# Shaping a minibinder against a bacterial DUF4258 protein

A phenylalanine projects from a helix of the target, a bacterial DUF4258 domain-containing protein, beside a nonpolar patch and an open strand edge. The starting 67-residue minibinder lays its third helix over the patch and pairs a short strand with the edge.

Target sequence: MNFIFRSHAIKRMFERSVGPEDMRHVPTTGKTIREYPDDTSYPSRLILGWVADKPLHVVVAVDAGTEASIIITVYEPDPTIWEADFKRKEP

Starting binder: MNNVAFARRTFGPNFTKESAISLAKQLGIQVEPDDDDDDDDEDSEASFIGTVGAFLYWYMKKKGLIQ

Modelled complex:
Amino acid sequence: MNFIFRSHAIKRMFERSVGPEDMRHVPTTGKTIREYPDDTSYPSRLILGWVADKPLHVVVAVDAGTEASIIITVYEPDPTIWEADFKRKEP
Amino acid sequence: MNNVAFARRTFGPNFTKESAISLAKQLGIQVEPDDDDDDDDEDSEASFIGTVGAFLYWYMKKKGLIQ
Repeated sequence: MNFIFRSHAIKRMFERSVGPEDMRHVPTTGKTIREYPDDTSYPSRLILGWVADKPLHVVVAVDAGTEASIIITVYEPDPTIWEADFKRKEP
Repeated sequence: MNNVAFARRTFGPNFTKESAISLAKQLGIQVEPDDDDDDDDEDSEASFIGTVGAFLYWYMKKKGLIQ
């Protein structure tokens, strides 16, 4: 699987000390919790995964021309926004 | 501290956007600018160089490729 990192994702990875090996692991083994098929640039997905005990949300799109997985951003789910399972927003 | 100054001190005074992409590729990391950075203005290139440069330095130290 071929991964391309947007520079914004690199910034987030650096802020959280997350390496490219971990970022290849999360989209591969994680669970798609949302889909954004109507995105004007690329259809994208929100994936929940884990590095050790740290939950991560990763936004990934696939470039249809190259079949590369484009890592758009990554963040740790904010517990004031997301429920304890990190899959659903709090009301 | 200016991340561009750090990157150029670390990787050479001629470190450019293309240099950062090439170095990342040598390390097995493919990087591209954000869509809103398609303009080649100085601020966009400087932000890219600083961000990617700092990350690559950190990664190389983590991997034991530099001291």

All structures here are models, and all effects on binding are predicted from them rather than measured. Each step makes replacements in the incumbent, the best binder so far.

## The paired strand and its neighbours

Step 1 combines I29T, V31I and F55H. Binder Ile29 rests on target Phe5 and Pro20, Val31 on target Ile10, and Phe55 on target Ile10, Met13 and Phe14. Next to the incumbent, the variant is predicted to bind far worse. No reliable placement emerges. Two polar groups entering a nonpolar patch is a plausible cause, though the replacements cannot be separated.

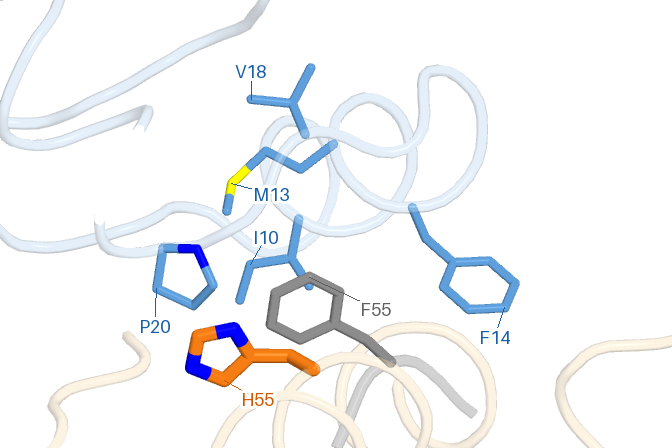
F55H, with the old side chain gray, the new one orange, and target Ile10, Met13, Phe14, Val18 and Pro20 blue. These views use one predicted model apiece and draw its polar contacts as dashes; a bond that most other predictions lack is treated as absent in the text.

Step 2 makes Q30N. The binder's strand residue Gln30 hydrogen-bonds to target Asn2, leans on Ile4 and pairs backbones with Phe5. With Q30N, the binder is expected to bind much as before. Asn30 retains these contacts and adds a hydrogen bond to the target's Phe3 backbone, without evident benefit. Gln30 stays.

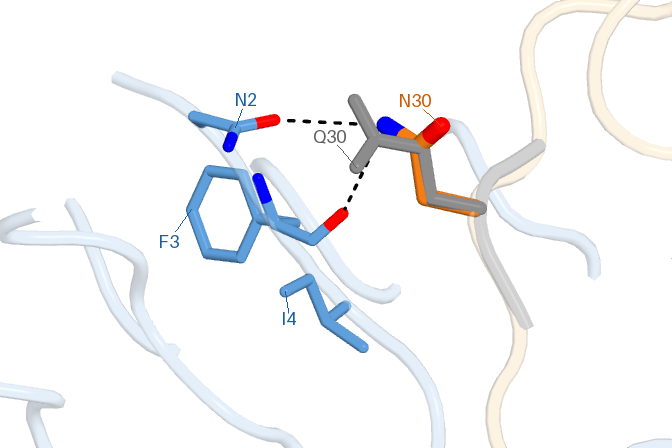
Q30N beside target Asn2, Phe3 and Ile4.

Step 3 joins I29N, D34E and F55L. Binder Ile29 and Phe55 cover the nonpolar patch, while loop residue Asp34 hydrogen-bonds to target Ser7 and the backbone of Ser7 and His8. Introducing the three sharply lowers predicted affinity. The binder's position becomes uncertain, perhaps because nonpolar coverage shrinks and the longer glutamate fits the start of the target helix poorly.

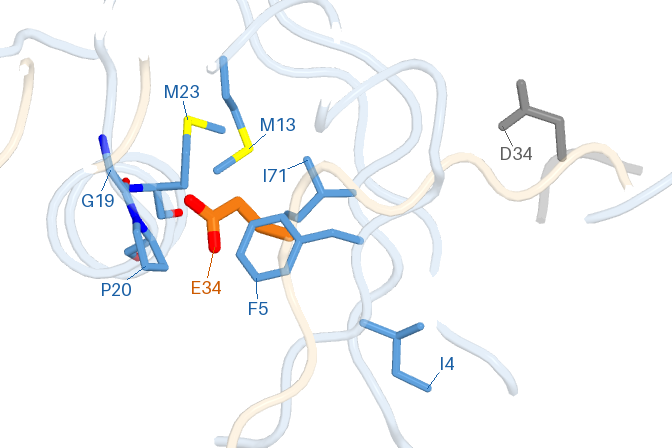
D34E, overlaid on the earlier pose, with target residues including Phe5, Met13 and Pro20.

Step 4 brings Q30M, F48D and K62L. Binder Gln30 bonds to target Asn2; on the third helix, Phe48 meets target Ser7 and Lys62 grazes target Ser17. Together, the replacements impair modelled binding. Met30 preserves strand pairing but loses the side-chain hydrogen bond, Asp48 hardly reaches Ser7, and Leu62 makes no lasting contact. Binder Asp35 also loses its salt bridge to target Arg6, so several small losses may add up.

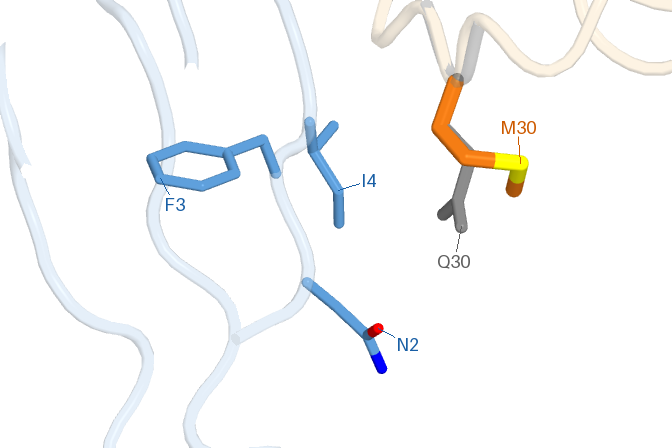
Q30M beside target Asn2, Phe3 and Ile4.

Step 5 makes D35L, F48G and Y59A. Binder Asp35 pairs with target Arg6, Phe48 meets target Ser7, and Tyr59 lies against target Pro20 and Glu21, hydrogen-bonding to the latter. With these in place, predicted binding is far weaker than the incumbent's. No dependable complex results. Removing two rings and a charge probably strips too much from the interface, and glycine may loosen the helix.

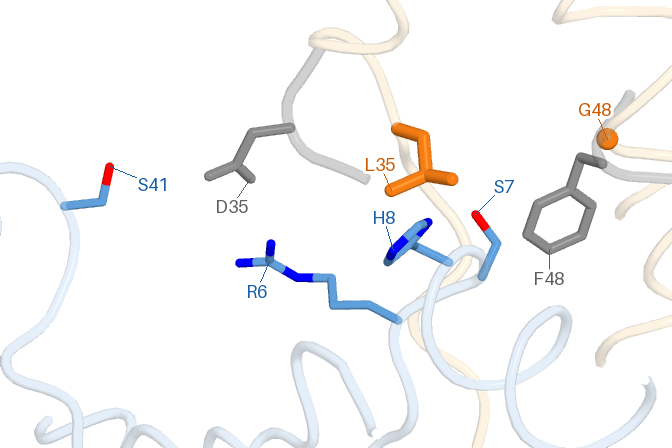
D35L and F48G, overlaid on the earlier pose, with target Arg6, Ser7, His8 and Ser41.

## The helices and the Phe14 patch

Step 6 combines P33D, V52L and W58Q. Binder Pro33 skims target Arg6 and Ser7, Val52 skims target Ile10, and Trp58 spreads over target Phe14, Ser17 and Gly19. Compared with the incumbent, this variant is computed to bind worse. Asp33 and Leu52 remain marginal, Gln58 only brushes Phe14, and the Arg6 salt bridge from binder Asp35 disappears. Losing the broad indole ring may contribute.

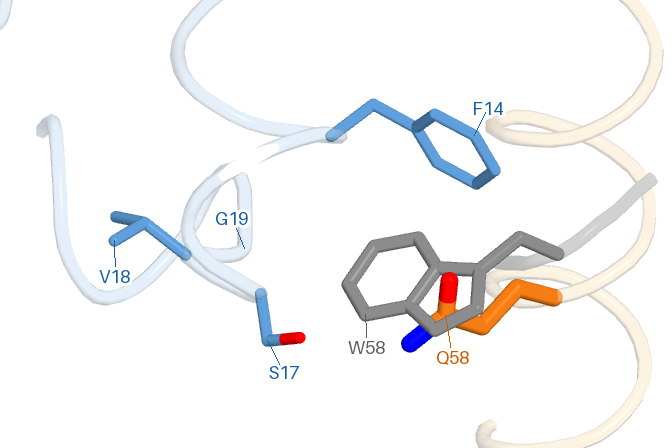
W58Q beside target Phe14, Ser17, Val18 and Gly19.

Step 7 changes that same tryptophan alone, with W58I. The binder is now expected to bind less avidly. Ile58 touches target Phe14 but misses Ser17 and Gly19, and contacts gained elsewhere do not compensate. Nonpolar character alone seems insufficient here: the position probably needs the ring's reach.

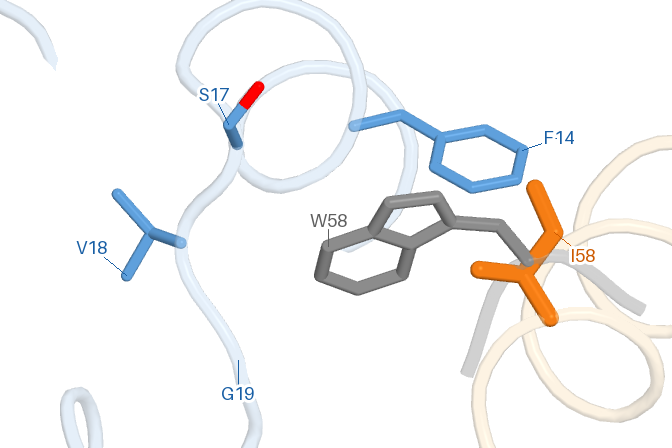
W58I beside target Phe14, Ser17, Val18 and Gly19.

Step 8 makes T51I, where the third helix meets target Ile10 and Lys11. Introducing it leaves predicted affinity about the same. Ile51 touches the same pair, suggesting that either branched side chain fits and the hydroxyl matters little. Thr51 stays.

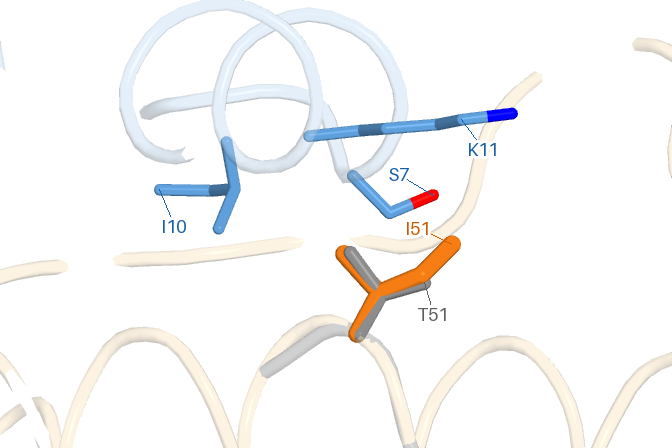
T51I beside target Ser7, Ile10 and Lys11.

Step 9 makes S22N in the binder's second helix, where serine has no regular contact with the target. The replacement does not appreciably move modelled binding. Asn22 also lies off the interface, which probably explains the result, and it is not kept.

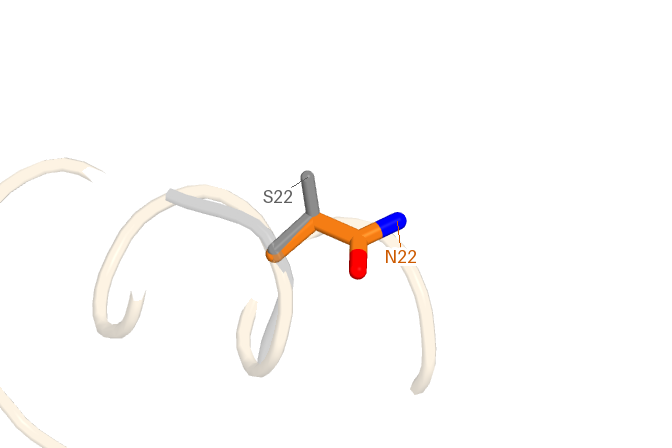
S22N, with no target residue near enough to draw.

## The acidic loop and the periphery

Step 10 joins D34Y, D35Q and F48H. Binder Asp34 holds target Ser7 and His8, Asp35 pairs with target Arg6, and Phe48 also meets Ser7. With these in place, computed binding is weaker than the incumbent's. His48 gains a hydrogen bond to Ser7 and contact with His8, but Tyr34 loses the aspartate's hydrogen bonds and Gln35 merely rests against Arg6. A small carboxylate suits the exposed backbone amides at a helix's start, so its removal may be part of the cost.

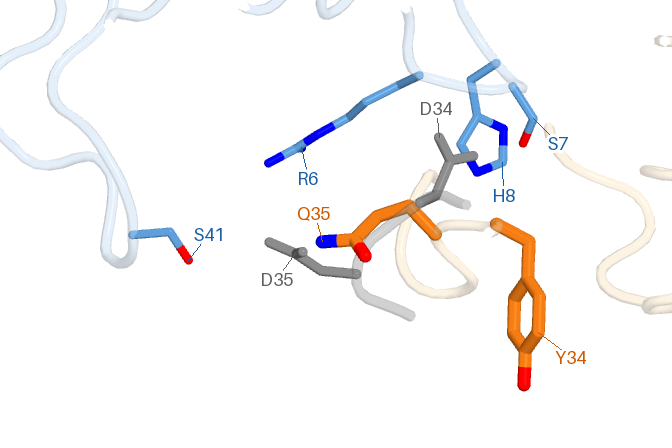
D34Y and D35Q with target Arg6, Ser7, His8 and Ser41.

Step 11 brings E18Q, D35P and S47R. Binder Asp35 forms the salt bridge to target Arg6, while helical Glu18 and Ser47 have no persistent target partner. Next to the incumbent, the variant is predicted to bind better, and all three replacements carry forward. Pro35 lies against Arg6, and the other two remain off the interface. Proline may stiffen the loop, or the reduced negative charge may help; no single replacement can take the credit.

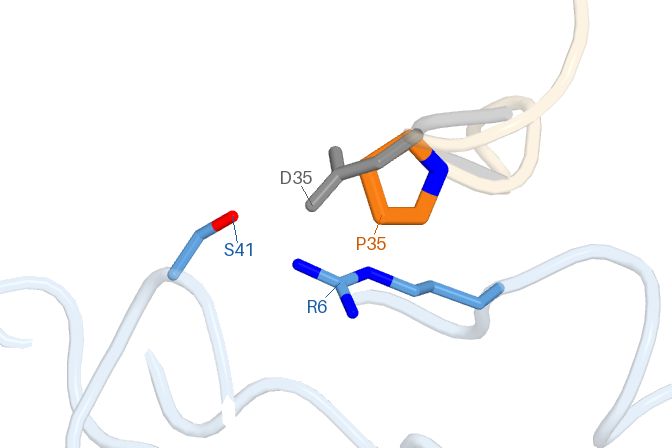
D35P beside target Arg6 and Ser41.

Step 12 makes M1Q at the binder's amino terminus, which has no stable hold on the target. With M1Q, the binder is expected to bind more avidly, and this variant becomes the incumbent. Gln1 finds no partner either, so the contacts do not explain the gain.

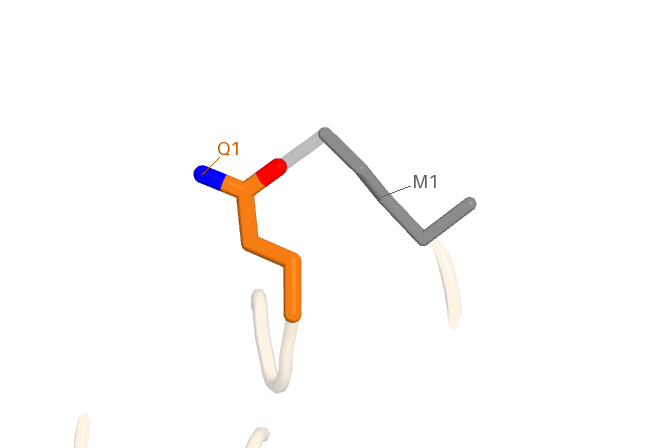
M1Q, with the old binder overlaid on the new pose and no target residue near enough to draw.

## The nonpolar centre and the strand's ends

Step 13 makes F55E, replacing the binder ring that covers target Ile10, Met13 and Phe14. Introducing it greatly lowers predicted affinity, and no trustworthy arrangement remains. Here position 55 is isolated. The likely penalty comes from losing the ring and placing a charge among nonpolar side chains that cannot replace its water.

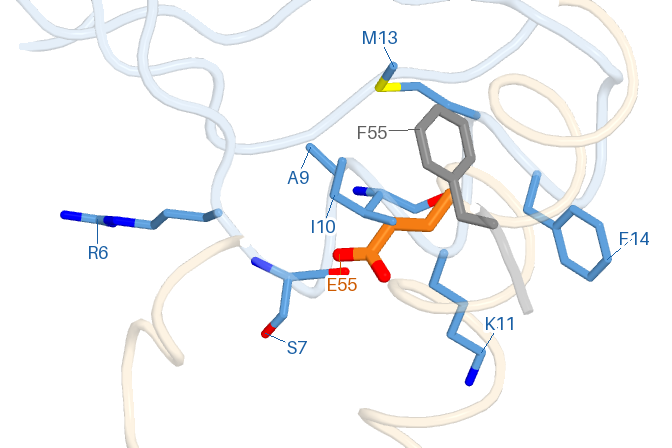
F55E, overlaid on the earlier pose, with target residues including Ile10, Met13 and Phe14.

Step 14 combines N2K, E32D and Y59F. The binder's own Asn2 is off the interface. Its Glu32 pairs backbones with target Phe5 and Ser7, touches Ile4 and forms a salt bridge with Arg6; its Tyr59 meets target Pro20 and Glu21. The combination impairs modelled binding. Lys2 remains unengaged, Asp32 keeps the salt bridge but loses Ile4 and Ser7, and Phe59 retains only Pro20. The shorter acid and the missing hydroxyl could each contribute.

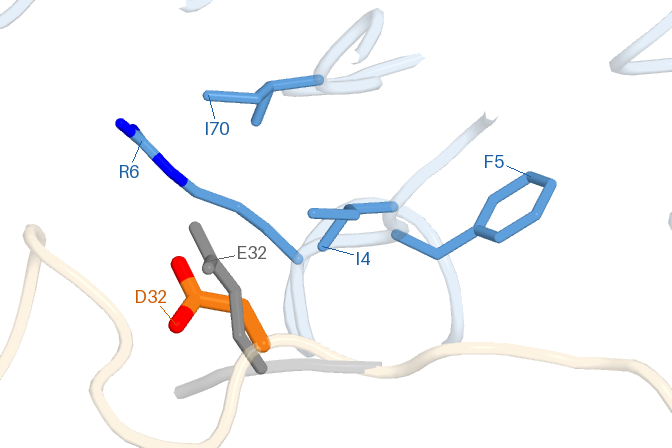
E32D beside target Ile4, Phe5, Arg6 and Ile70.

Step 15 joins G28P, I29Y and F48L. The backbone of binder Gly28 hydrogen-bonds to target Arg24, Ile29 sits against target Phe5 and Pro20, and Phe48 meets target Ser7. With these in place, predicted binding is far weaker than the incumbent's. The binder cannot be placed with confidence. Proline may distort the loop entering the strand, and tyrosine may overfill the isoleucine's space.

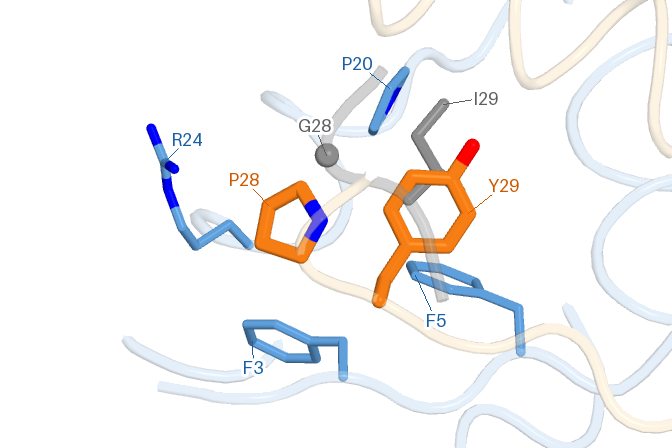
I29Y and G28P with target Phe3, Phe5, Pro20 and Arg24.

Step 16 makes Q30N in the present incumbent, whose Gln30 still meets target Asn2, Ile4 and Phe5. The variant is computed to bind about equally well. Asn30 again adds a bond to the target's Phe3 backbone, while binder Trp58 loses a contact that the incumbent makes with target Val18. Either amide appears to serve, and Gln30 stays.

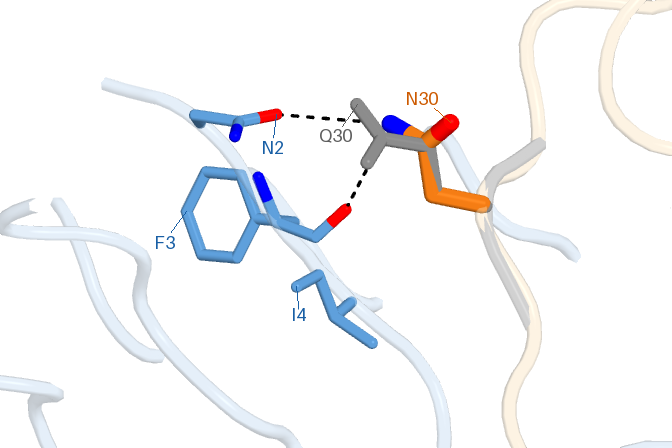
Q30N with target Asn2, Phe3 and Ile4.

## The whole interface

The best design comes from step 12 and carries M1Q, E18Q, D35P and S47R. It is predicted to bind better than the start, with a confidently modelled interface.

Final binder: QNNVAFARRTFGPNFTKQSAISLAKQLGIQVEPDPDDDDDDEDSEARFIGTVGAFLYWYMKKKGLIQ

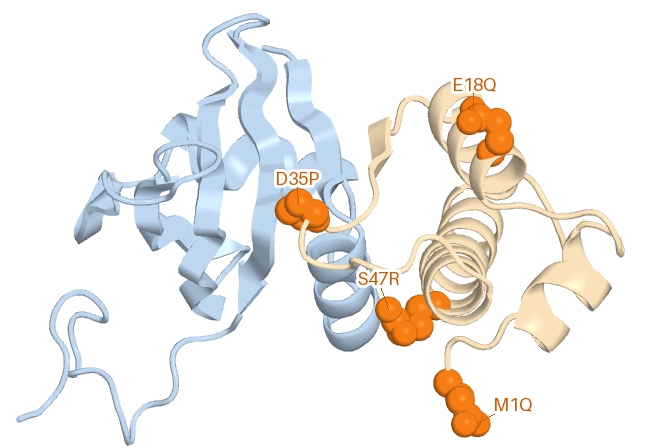
The final complex, with the target pale blue, the binder pale orange, and side chains that differ from the start as orange spheres.

The predictions favor a binder that pairs residues 30 to 32 with the target's strand edge and covers the adjoining patch with large nonpolar side chains. The clearest evidence supports binder Phe55 over target Ile10, Met13 and Phe14, and binder Trp58 reaching from Phe14 to Gly19. Combined replacements suggest, less firmly, keeping the binder's flexible Gly28, aliphatic Ile29, acidic Glu32 and Asp34, and aromatic Phe48 and Tyr59.

Binder position 30 accepts either amide, 51 accepts threonine or isoleucine, and 35 can trade its salt bridge for proline, at least alongside E18Q and S47R. The models argue against placing charge or polarity in the nonpolar centre, shrinking the rings that cover it, and giving up the hydrogen bonds at target Ser7 and His8.